The target is a lipoyl-binding domain-containing protein from Bacillaceae.

Target sequence: MIETIVKSSQSPYYEISREDQMILSPFEGTVSEILMKEKAYFYEWEPILTIRTLAGEIKDVSVPFSGSVVQLLVKAGDKIAINTRLASLQDDLLVTGCD

Starting nanobody (each chain is numbered sequentially): EVQLVESGGGVVQPGGSLRLSCAASGFTFRIATMYWYRQAAGIERELIASIASGGGTDYVKSVKGRFTISRDNSENTMYLQMNSLRAEDTGLYYCAKGYPAVSYGDEVYGGPPDYWGQGTLVTVSS

This is the structural model for those sequences.
Amino acid sequence: MIETIVKSSQSPYYEISREDQMILSPFEGTVSEILMKEKAYFYEWEPILTIRTLAGEIKDVSVPFSGSVVQLLVKAGDKIAINTRLASLQDDLLVTGCD
Amino acid sequence: EVQLVESGGGVVQPGGSLRLSCAASGFTFRIATMYWYRQAAGIERELIASIASGGGTDYVKSVKGRFTISRDNSENTMYLQMNSLRAEDTGLYYCAKGYPAVSYGDEVYGGPPDYWGQGTLVTVSS
Repeated sequence: MIETIVKSSQSPYYEISREDQMILSPFEGTVSEILMKEKAYFYEWEPILTIRTLAGEIKDVSVPFSGSVVQLLVKAGDKIAINTRLASLQDDLLVTGCD
Repeated sequence: EVQLVESGGGVVQPGGSLRLSCAASGFTFRIATMYWYRQAAGIERELIASIASGGGTDYVKSVKGRFTISRDNSENTMYLQMNSLRAEDTGLYYCAKGYPAVSYGDEVYGGPPDYWGQGTLVTVSS
């Protein structure tokens, strides 16, 4: 049984993935725009892509760390469902090993 | 290697309090969504509280107002303050980490749990 991703105000059980730093969609909808290319560097909270929900809302997708895009698994116009893999990322925090 | 070590469990009377700790290592603690789960005898683990990397918290209805989740990113430690304990709170309490939180517009979603601690036993009995 596949569990859905929900808002941070609710934290239900999710399907567990072994791919660290994988971005999963919590919505049905479509990919609106890809903002970062593969191997591109991004800063903390910088939008990587946008999605359009079934309700028509456009949502920026971002993460709380800086790093680089390893793989884009979707392209603009792609239909997405709950738990669709959107991208894999590599964080660059703590490369120096201090924290 | 990811490690999550719970402590602070014990035996307490109804109405009492306990404070659980989860010491974390082997990952970037400050960007992870952290969870507390519990498991009573004969049932599946249930999520009871979560805390996002940005500090946002969430609770299931049965513990809201009685339990407080918190984190100290400088010590790589998460806490669960449990007040007004009841017999139904008896069980093994597990710390879990998820993927980093992801923002979708104004909403932040915690990732699913991918690593778990071994649990600390809480027994509420007179």

All structures and binding changes here are computed predictions, not laboratory measurements.

## Y99->D and Y104->V

In the binder's CDR3, Y99 rests on target L24, and Y104 on target P26, F27, I51, K59 and V61. Do Y99->D and Y104->V reduce the binder's predicted affinity?

Yes, predicted affinity decreases, so the starting design stays. The variant has no reliable pose to inspect. Removing two aromatic rings may cost hydrophobic packing, but the effects of the two changes cannot be separated.

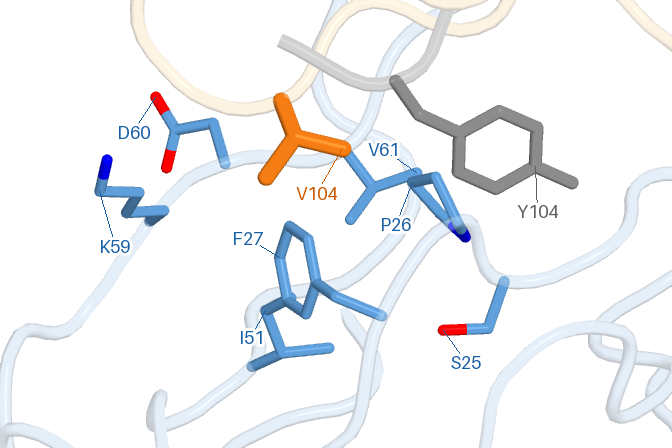
Y104->V near target P26, F27, I51 and K59, with the old side chain gray, the new one orange and target residues blue. Only one of the repeated predictions is pictured each time, with dashes for its possible hydrogen bonds; the discussion ignores those that don't recur across predictions.

## G105->K and E107->Q

Binder G105 forms a backbone hydrogen bond with target D60, while binder E107 grazes target K59. Does the variant with G105->K and E107->Q show enhanced predicted affinity over the start?

No, it is predicted to be diminished, and its placement is uncertain. Lysine may fit poorly where glycine brings the two backbones together.

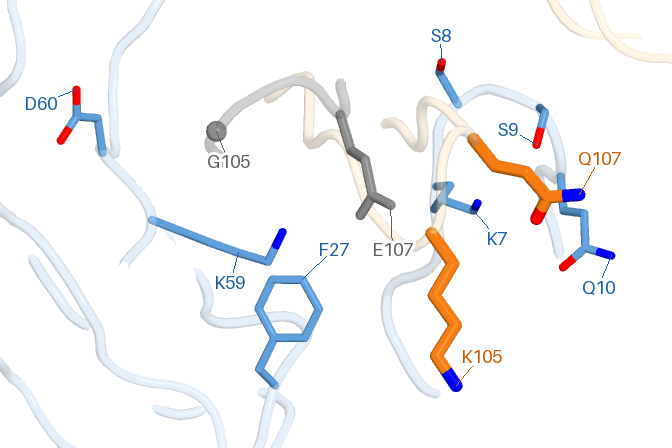
G105->K and E107->Q laid onto the earlier pose, near target F27, K59 and D60.

## S53->A and Y104->V

Binder S53, in CDR2, brushes target P64, and binder Y104 covers the target patch around P26 and F27. Gain, loss or no change from S53->A with Y104->V?

A large predicted gain, and both changes carry forward. The binder shifts, with V104 keeping target P26, F27, I51 and K59 but releasing V61. Binder A53 has no stable contact, and binder P100 leaves target F65. Compact valine may let the loop settle better on this mostly hydrophobic patch. Since Y104->V also appears in the first variant, its accompanying change evidently matters.

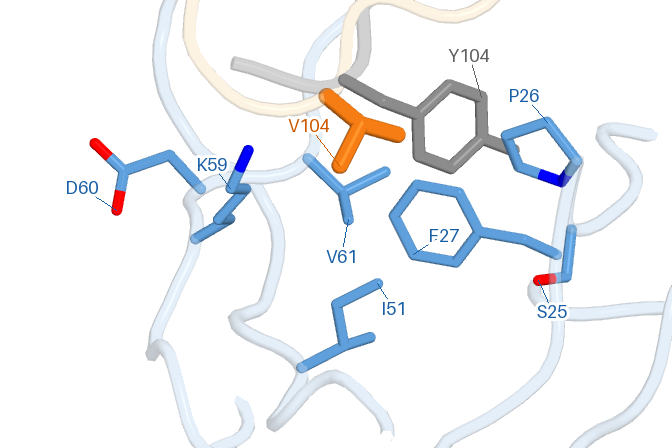
Y104->V beside target P26, F27, I51, K59 and V61.

## A101->V and S103->T

Binder A101 touches target P64, while binder S103 lies against target W45 and pairs backbones with S62. In which direction do A101->V and S103->T shift predicted affinity?

Downward; affinity is expected to drop steeply. Both positions keep their contacts, but binder V108 loses target W45, while binder T28 picks up target L93. Two branched side chains may crowd the loop and disturb its packing around the tryptophan.

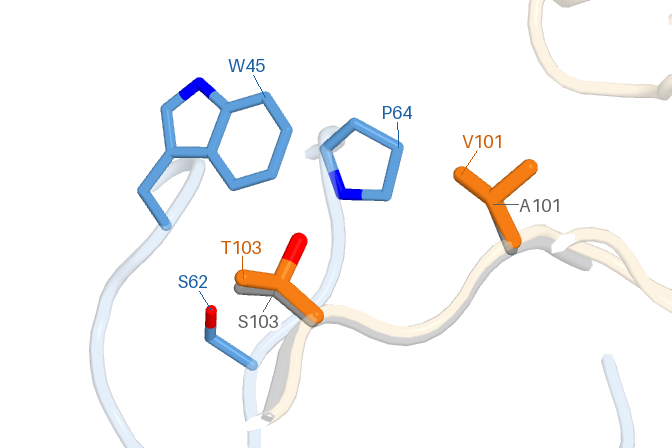
A101->V and S103->T with target W45, S62 and P64.

## T28->Y and Y99->D

Binder T28, in CDR1, skims target Q21, D91 and L93, and binder Y99 now lies on target M22 and L24. Do T28->Y and Y99->D cost us anything in predicted binding?

Yes, much of the predicted binding is lost, and no dependable pose emerges. Aspartate is probably a poor partner for methionine and leucine, though the bulky new tyrosine could contribute.

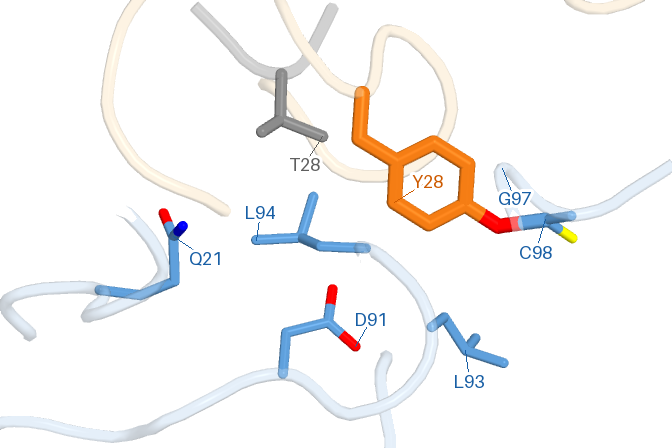
T28->Y near target Q21, D91 and L93.

## V102->R and G105->R

Binder V102 sits against target I23, and binder G105 bonds to the backbone of target D60. May I ask whether V102->R with G105->R is bad news for predicted binding?

Yes, the prediction is very bad news, and the binder cannot be placed with confidence. Two long, charged side chains likely overfill a stretch that runs close along the target's strands.

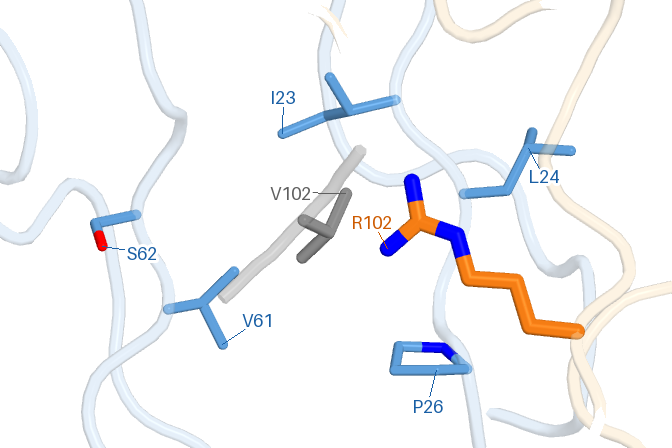
V102->R laid onto the earlier pose, near target I23, P26 and V61.

## D106->G and P112->L

In CDR3, D106 has no lasting target contact, and P112 leans on target L24. Do D106->G and P112->L reduce the binder's predicted affinity?

No, predicted affinity increases, and this becomes the best design so far. Binder L112 reaches target N83 as well as L24. Binder F27 and T28 engage target D20, the threonine through hydrogen bonds, while binder P100 loses its packing on target Q21. Leucine may cover more surface than proline, and glycine may relax the loop or remove an unhelpful charge; either could drive the gain.

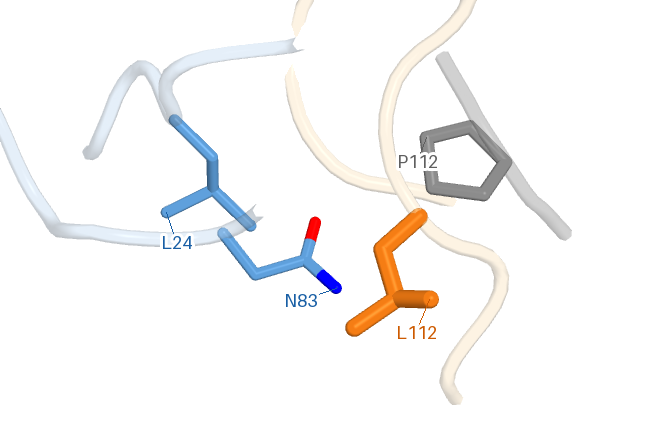
P112->L with target L24 and N83.

## Y99->D and S103->F

Binder Y99 now hydrogen-bonds to target E19 and R85 and lies across E19, M22 and L24. Binder S103 still meets target W45 and S62. Does the variant with Y99->D and S103->F show enhanced predicted affinity over the best design so far?

No, computed affinity is greatly diminished, with no trustworthy pose. Aspartate probably cannot span the tyrosine's partners, and phenylalanine may pry the paired backbones apart.

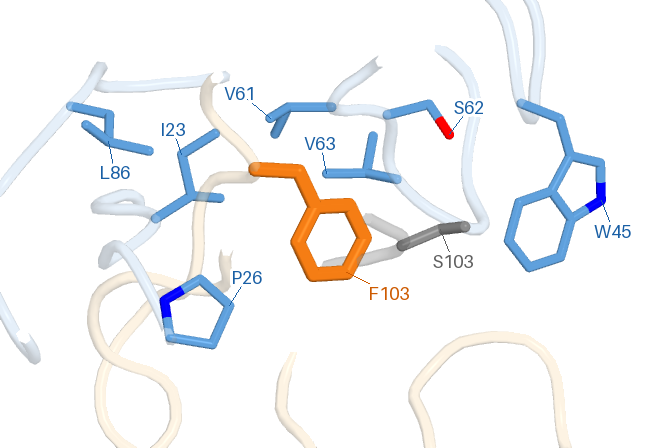
S103->F laid onto the earlier pose, near target W45, V61 and S62.

## R30->K and P100->A

Binder R30 forms a salt bridge with target D91, and binder P100 touches target I23. Gain, loss or no change from R30->K with P100->A?

A large predicted loss. Binder K30 meets target L93 instead of D91, while binder A100 touches target Q21 and bonds to the backbone of M22. Binder F27 and T28 let go of target D20, with T28 turning to target D91. The new contacts apparently do not repay the loss of the salt bridge and the hold on D20.

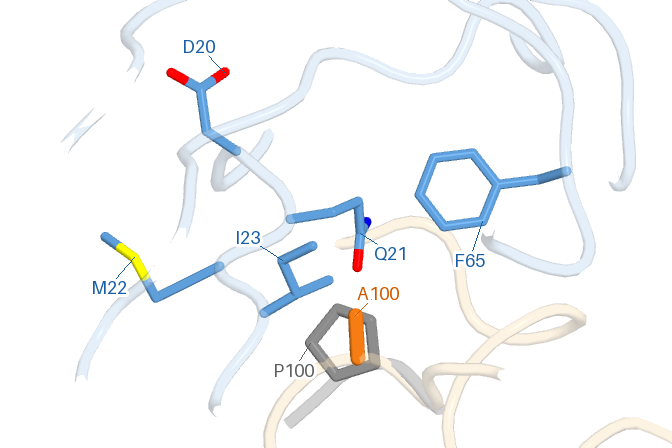
P100->A among target Q21, M22 and I23.

## G54->R and G56->I

In CDR2, G54 only grazes target P64, and G56 has no consistent partner. In which direction do G54->R and G56->I shift predicted affinity?

Upward; affinity is expected to rise, and both changes are kept. Binder R54 forms a salt bridge with target E44, and binder I56 nestles against target W45 and P64, although binder P100 eases off target I23. Each new side chain suits its neighbors, one by charge and one by hydrophobicity, so both plausibly help.

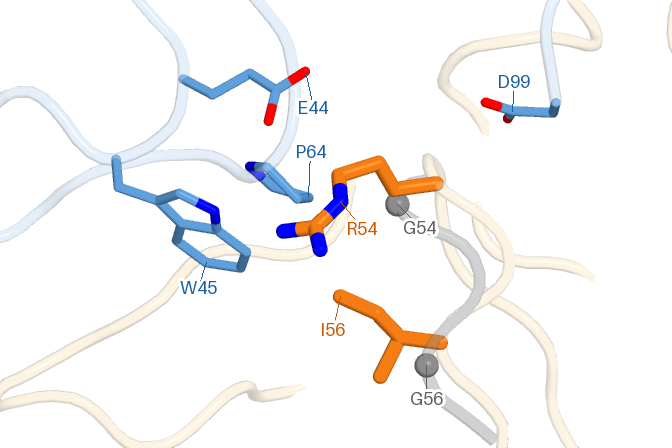
G54->R and G56->I with target E44, W45 and P64.

## T28->E and Y109->L

Binder T28 hydrogen-bonds to target D20, and binder Y109 lies over target P26 and F27. Do T28->E and Y109->L cost us anything in predicted binding?

Yes, modelled binding falls sharply, leaving the pose unresolved. Glutamate may be repelled by target D20, and leucine lacks the flat ring that suits proline and phenylalanine.

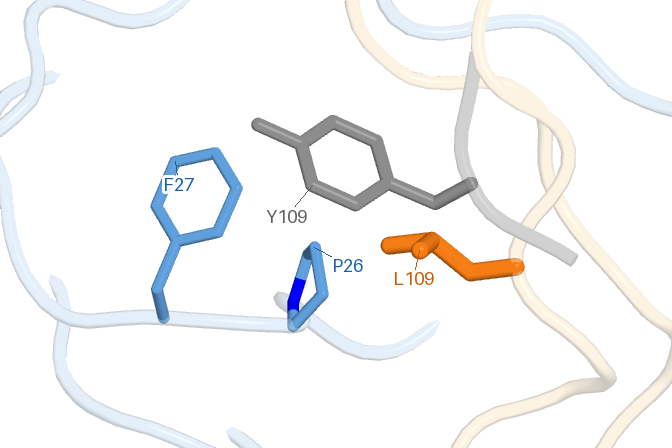
Y109->L beside target P26 and F27.

## T28->N and I31->M

Binder T28 holds target D20, while binder I31 contacts target F65 and D91. Might I ask whether T28->N with I31->M is bad news for predicted binding?

Yes, it is predicted to be very bad news. The pose shifts, and binder N28 keeps a backbone hydrogen bond to target D20 while also bonding to D91. Binder M31 adds target Q21, L89 and Q90 to the old contacts. This broader contact does not explain the loss, though the shift may.

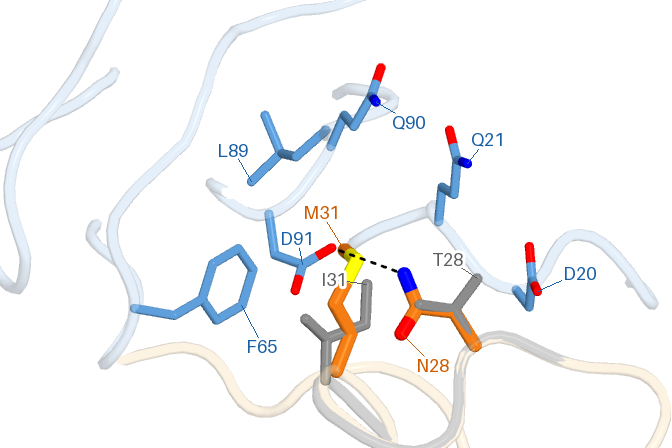
T28->N and I31->M near target D20, F65 and D91, with the old binder laid onto the new pose.

## V104->L and G105->Y

Binder V104 fits against target P26, F27, I51 and K59, and binder G105 pairs with target D60. Do V104->L and G105->Y reduce the binder's predicted affinity?

Yes, predicted affinity decreases greatly, and no clear pose remains. Enlarging two adjacent residues may lift the loop off the target strand.

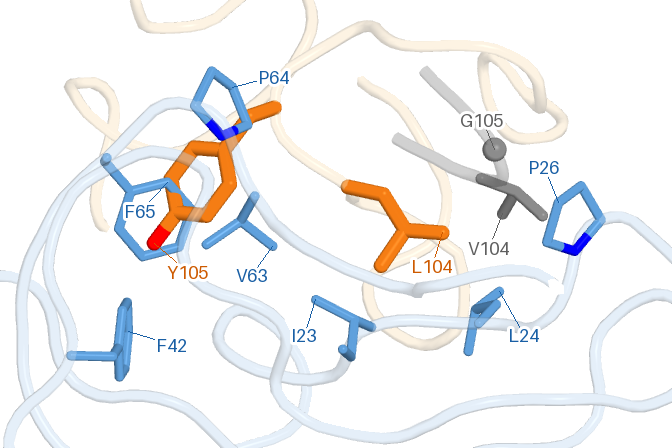
V104->L and G105->Y laid onto the earlier pose, with target I23, P26, P64 and F65.

## A53->S and Y99->E

Binder A53 lightly contacts target P64 and F65, and binder Y99 spans target E19, M22, L24 and R85. Does the variant with A53->S and Y99->E show enhanced predicted affinity over the best design so far?

No, modelled affinity is much diminished, and the placement is unreliable. Glutamate could attract target R85, but it would also face acidic E19 and give up the ring's packing. Restoring serine may hurt too.

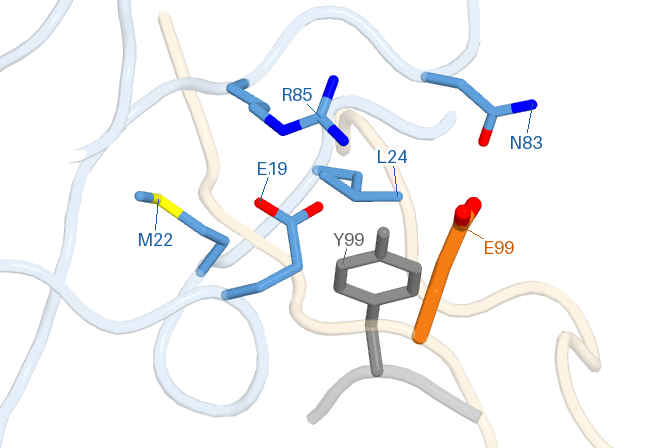
Y99->E laid onto the earlier pose, near target E19, M22, L24 and R85.

## T28->R and V104->I

Binder T28 bonds to target D20, and binder V104 occupies the patch around target F27 and I51. Gain, loss or no change from T28->R with V104->I?

A large predicted loss, with no settled pose. Despite its complementary charge, arginine may be too long to reproduce threonine's hydrogen bonds. Whether isoleucine's extra carbon also matters is unclear.

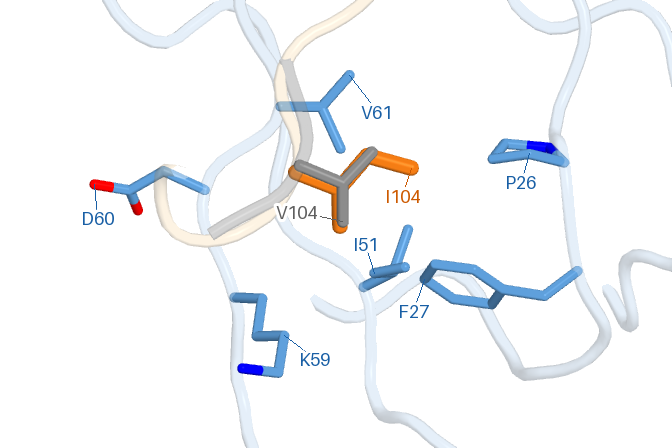
V104->I near target P26, F27, I51 and K59.

## V102->F and V104->M

Binder V102 touches target I23 and P26, and binder V104 adjoins it on target P26, F27, I51 and K59. In which direction do V102->F and V104->M shift predicted affinity?

Downward; computed affinity drops a long way, and the contacts are uncertain. Both replacements are hydrophobic, which suggests that size and shape matter on this surface.

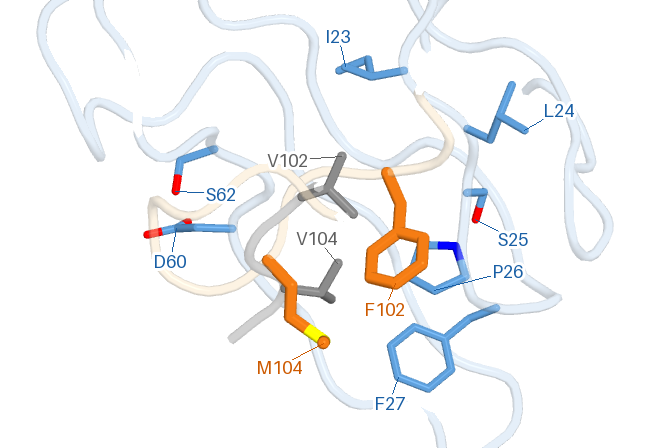
V102->F and V104->M laid onto the earlier pose, near target I23, P26 and F27.

## I31->Y and P100->I

Binder I31 rests on target F65 and D91, while binder P100 skims target D20 through I23 and F65. Do I31->Y and P100->I cost us anything in predicted binding?

Yes, the predicted cost is heavy, and no convincing pose appears. Both positions border target F65, so larger side chains may compete for limited room.

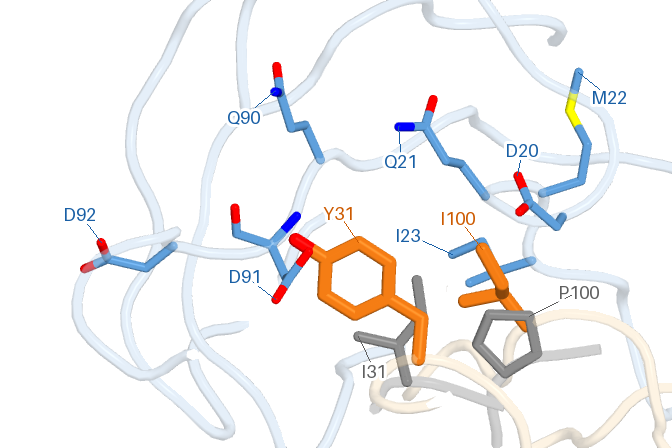
I31->Y and P100->I laid onto the earlier pose, near target Q21, I23 and D91.

## Y99->R and V102->L

Binder Y99 bonds to target E19 and R85 while covering M22 and L24, and binder V102 meets target I23 and P26. If you don't mind my asking, is Y99->R with V102->L bad news for predicted binding?

Yes, predicted binding is far weaker, without a reliable pose. Arginine might suit target E19 but repel R85, and leucine may overfill valine's place.

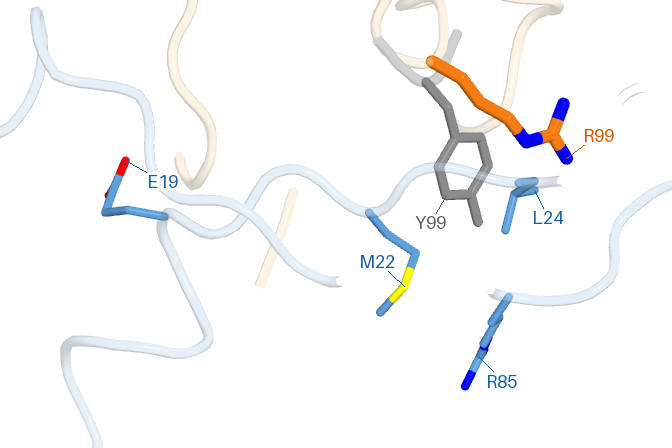
Y99->R with target E19, M22, L24 and R85.

## P100->S and V104->W

Binder P100 brushes target D20 through I23 and F65, and binder V104 sits on target P26, F27, I51 and K59. Do P100->S and V104->W reduce the binder's predicted affinity?

Yes, predicted affinity decreases sharply, and the pose is uncertain. Tryptophan is probably too large for the site as valine occupies it, and serine may loosen a loop that proline stiffens.

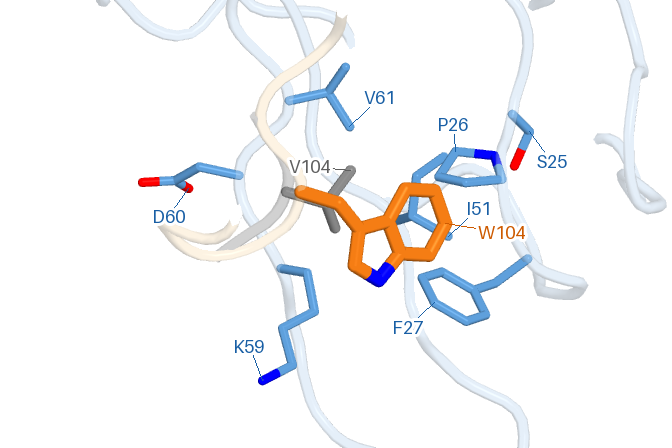
V104->W near target P26, F27, I51 and K59.

## What does this target want from a binder?

The best design overall carries S53->A, G54->R, G56->I, Y104->V, D106->G and P112->L, and is predicted to bind far better than the start.

Its sequence: EVQLVESGGGVVQPGGSLRLSCAASGFTFRIATMYWYRQAAGIERELIASIAARGITDYVKSVKGRFTISRDNSENTMYLQMNSLRAEDTGLYYCAKGYPAVSVGGEVYGGLPDYWGQGTLVTVSS

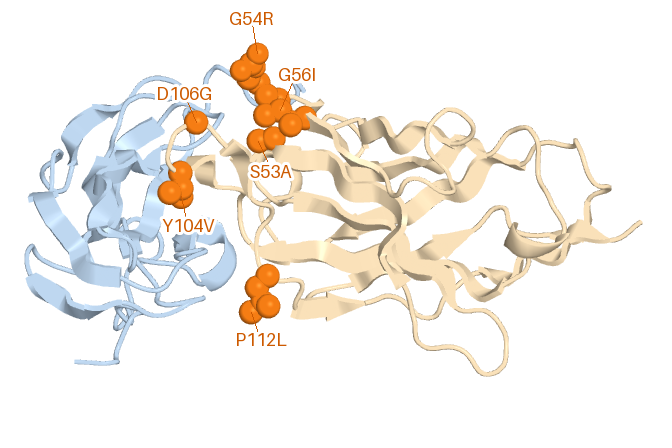
The whole final complex, with the target pale blue, the binder pale orange and side chains that differ from the start as orange spheres.

The predictions favor a CDR3 that lies close along the target, with small S103 and G105 pairing backbones with target S62 and D60. Compact valines at binder 102 and 104 suit the surface formed by target I23, P26, F27 and I51. Tyrosine suits binder 99, where it can both cover target M22 and L24 and hydrogen-bond to E19 and R85. Binder V108, Y109 and L112 extend the hydrophobic packing.

In CDR2, the favored design has alanine at 53, a positive side chain at 54 facing target E44, and a hydrophobic one at 56 against target W45 and P64. In CDR1, it keeps F27 and T28 on target D20, R30 on target D91, and I31 on target F65. Framework R71 and N73 meet target D99.

The predictions disfavor variants with either charge at binder 99, extra bulk at 101 through 105, or replacements for binder T28, R30, I31, P100 or Y109. Because every variant pairs two changes, these preferences for individual positions remain inferences.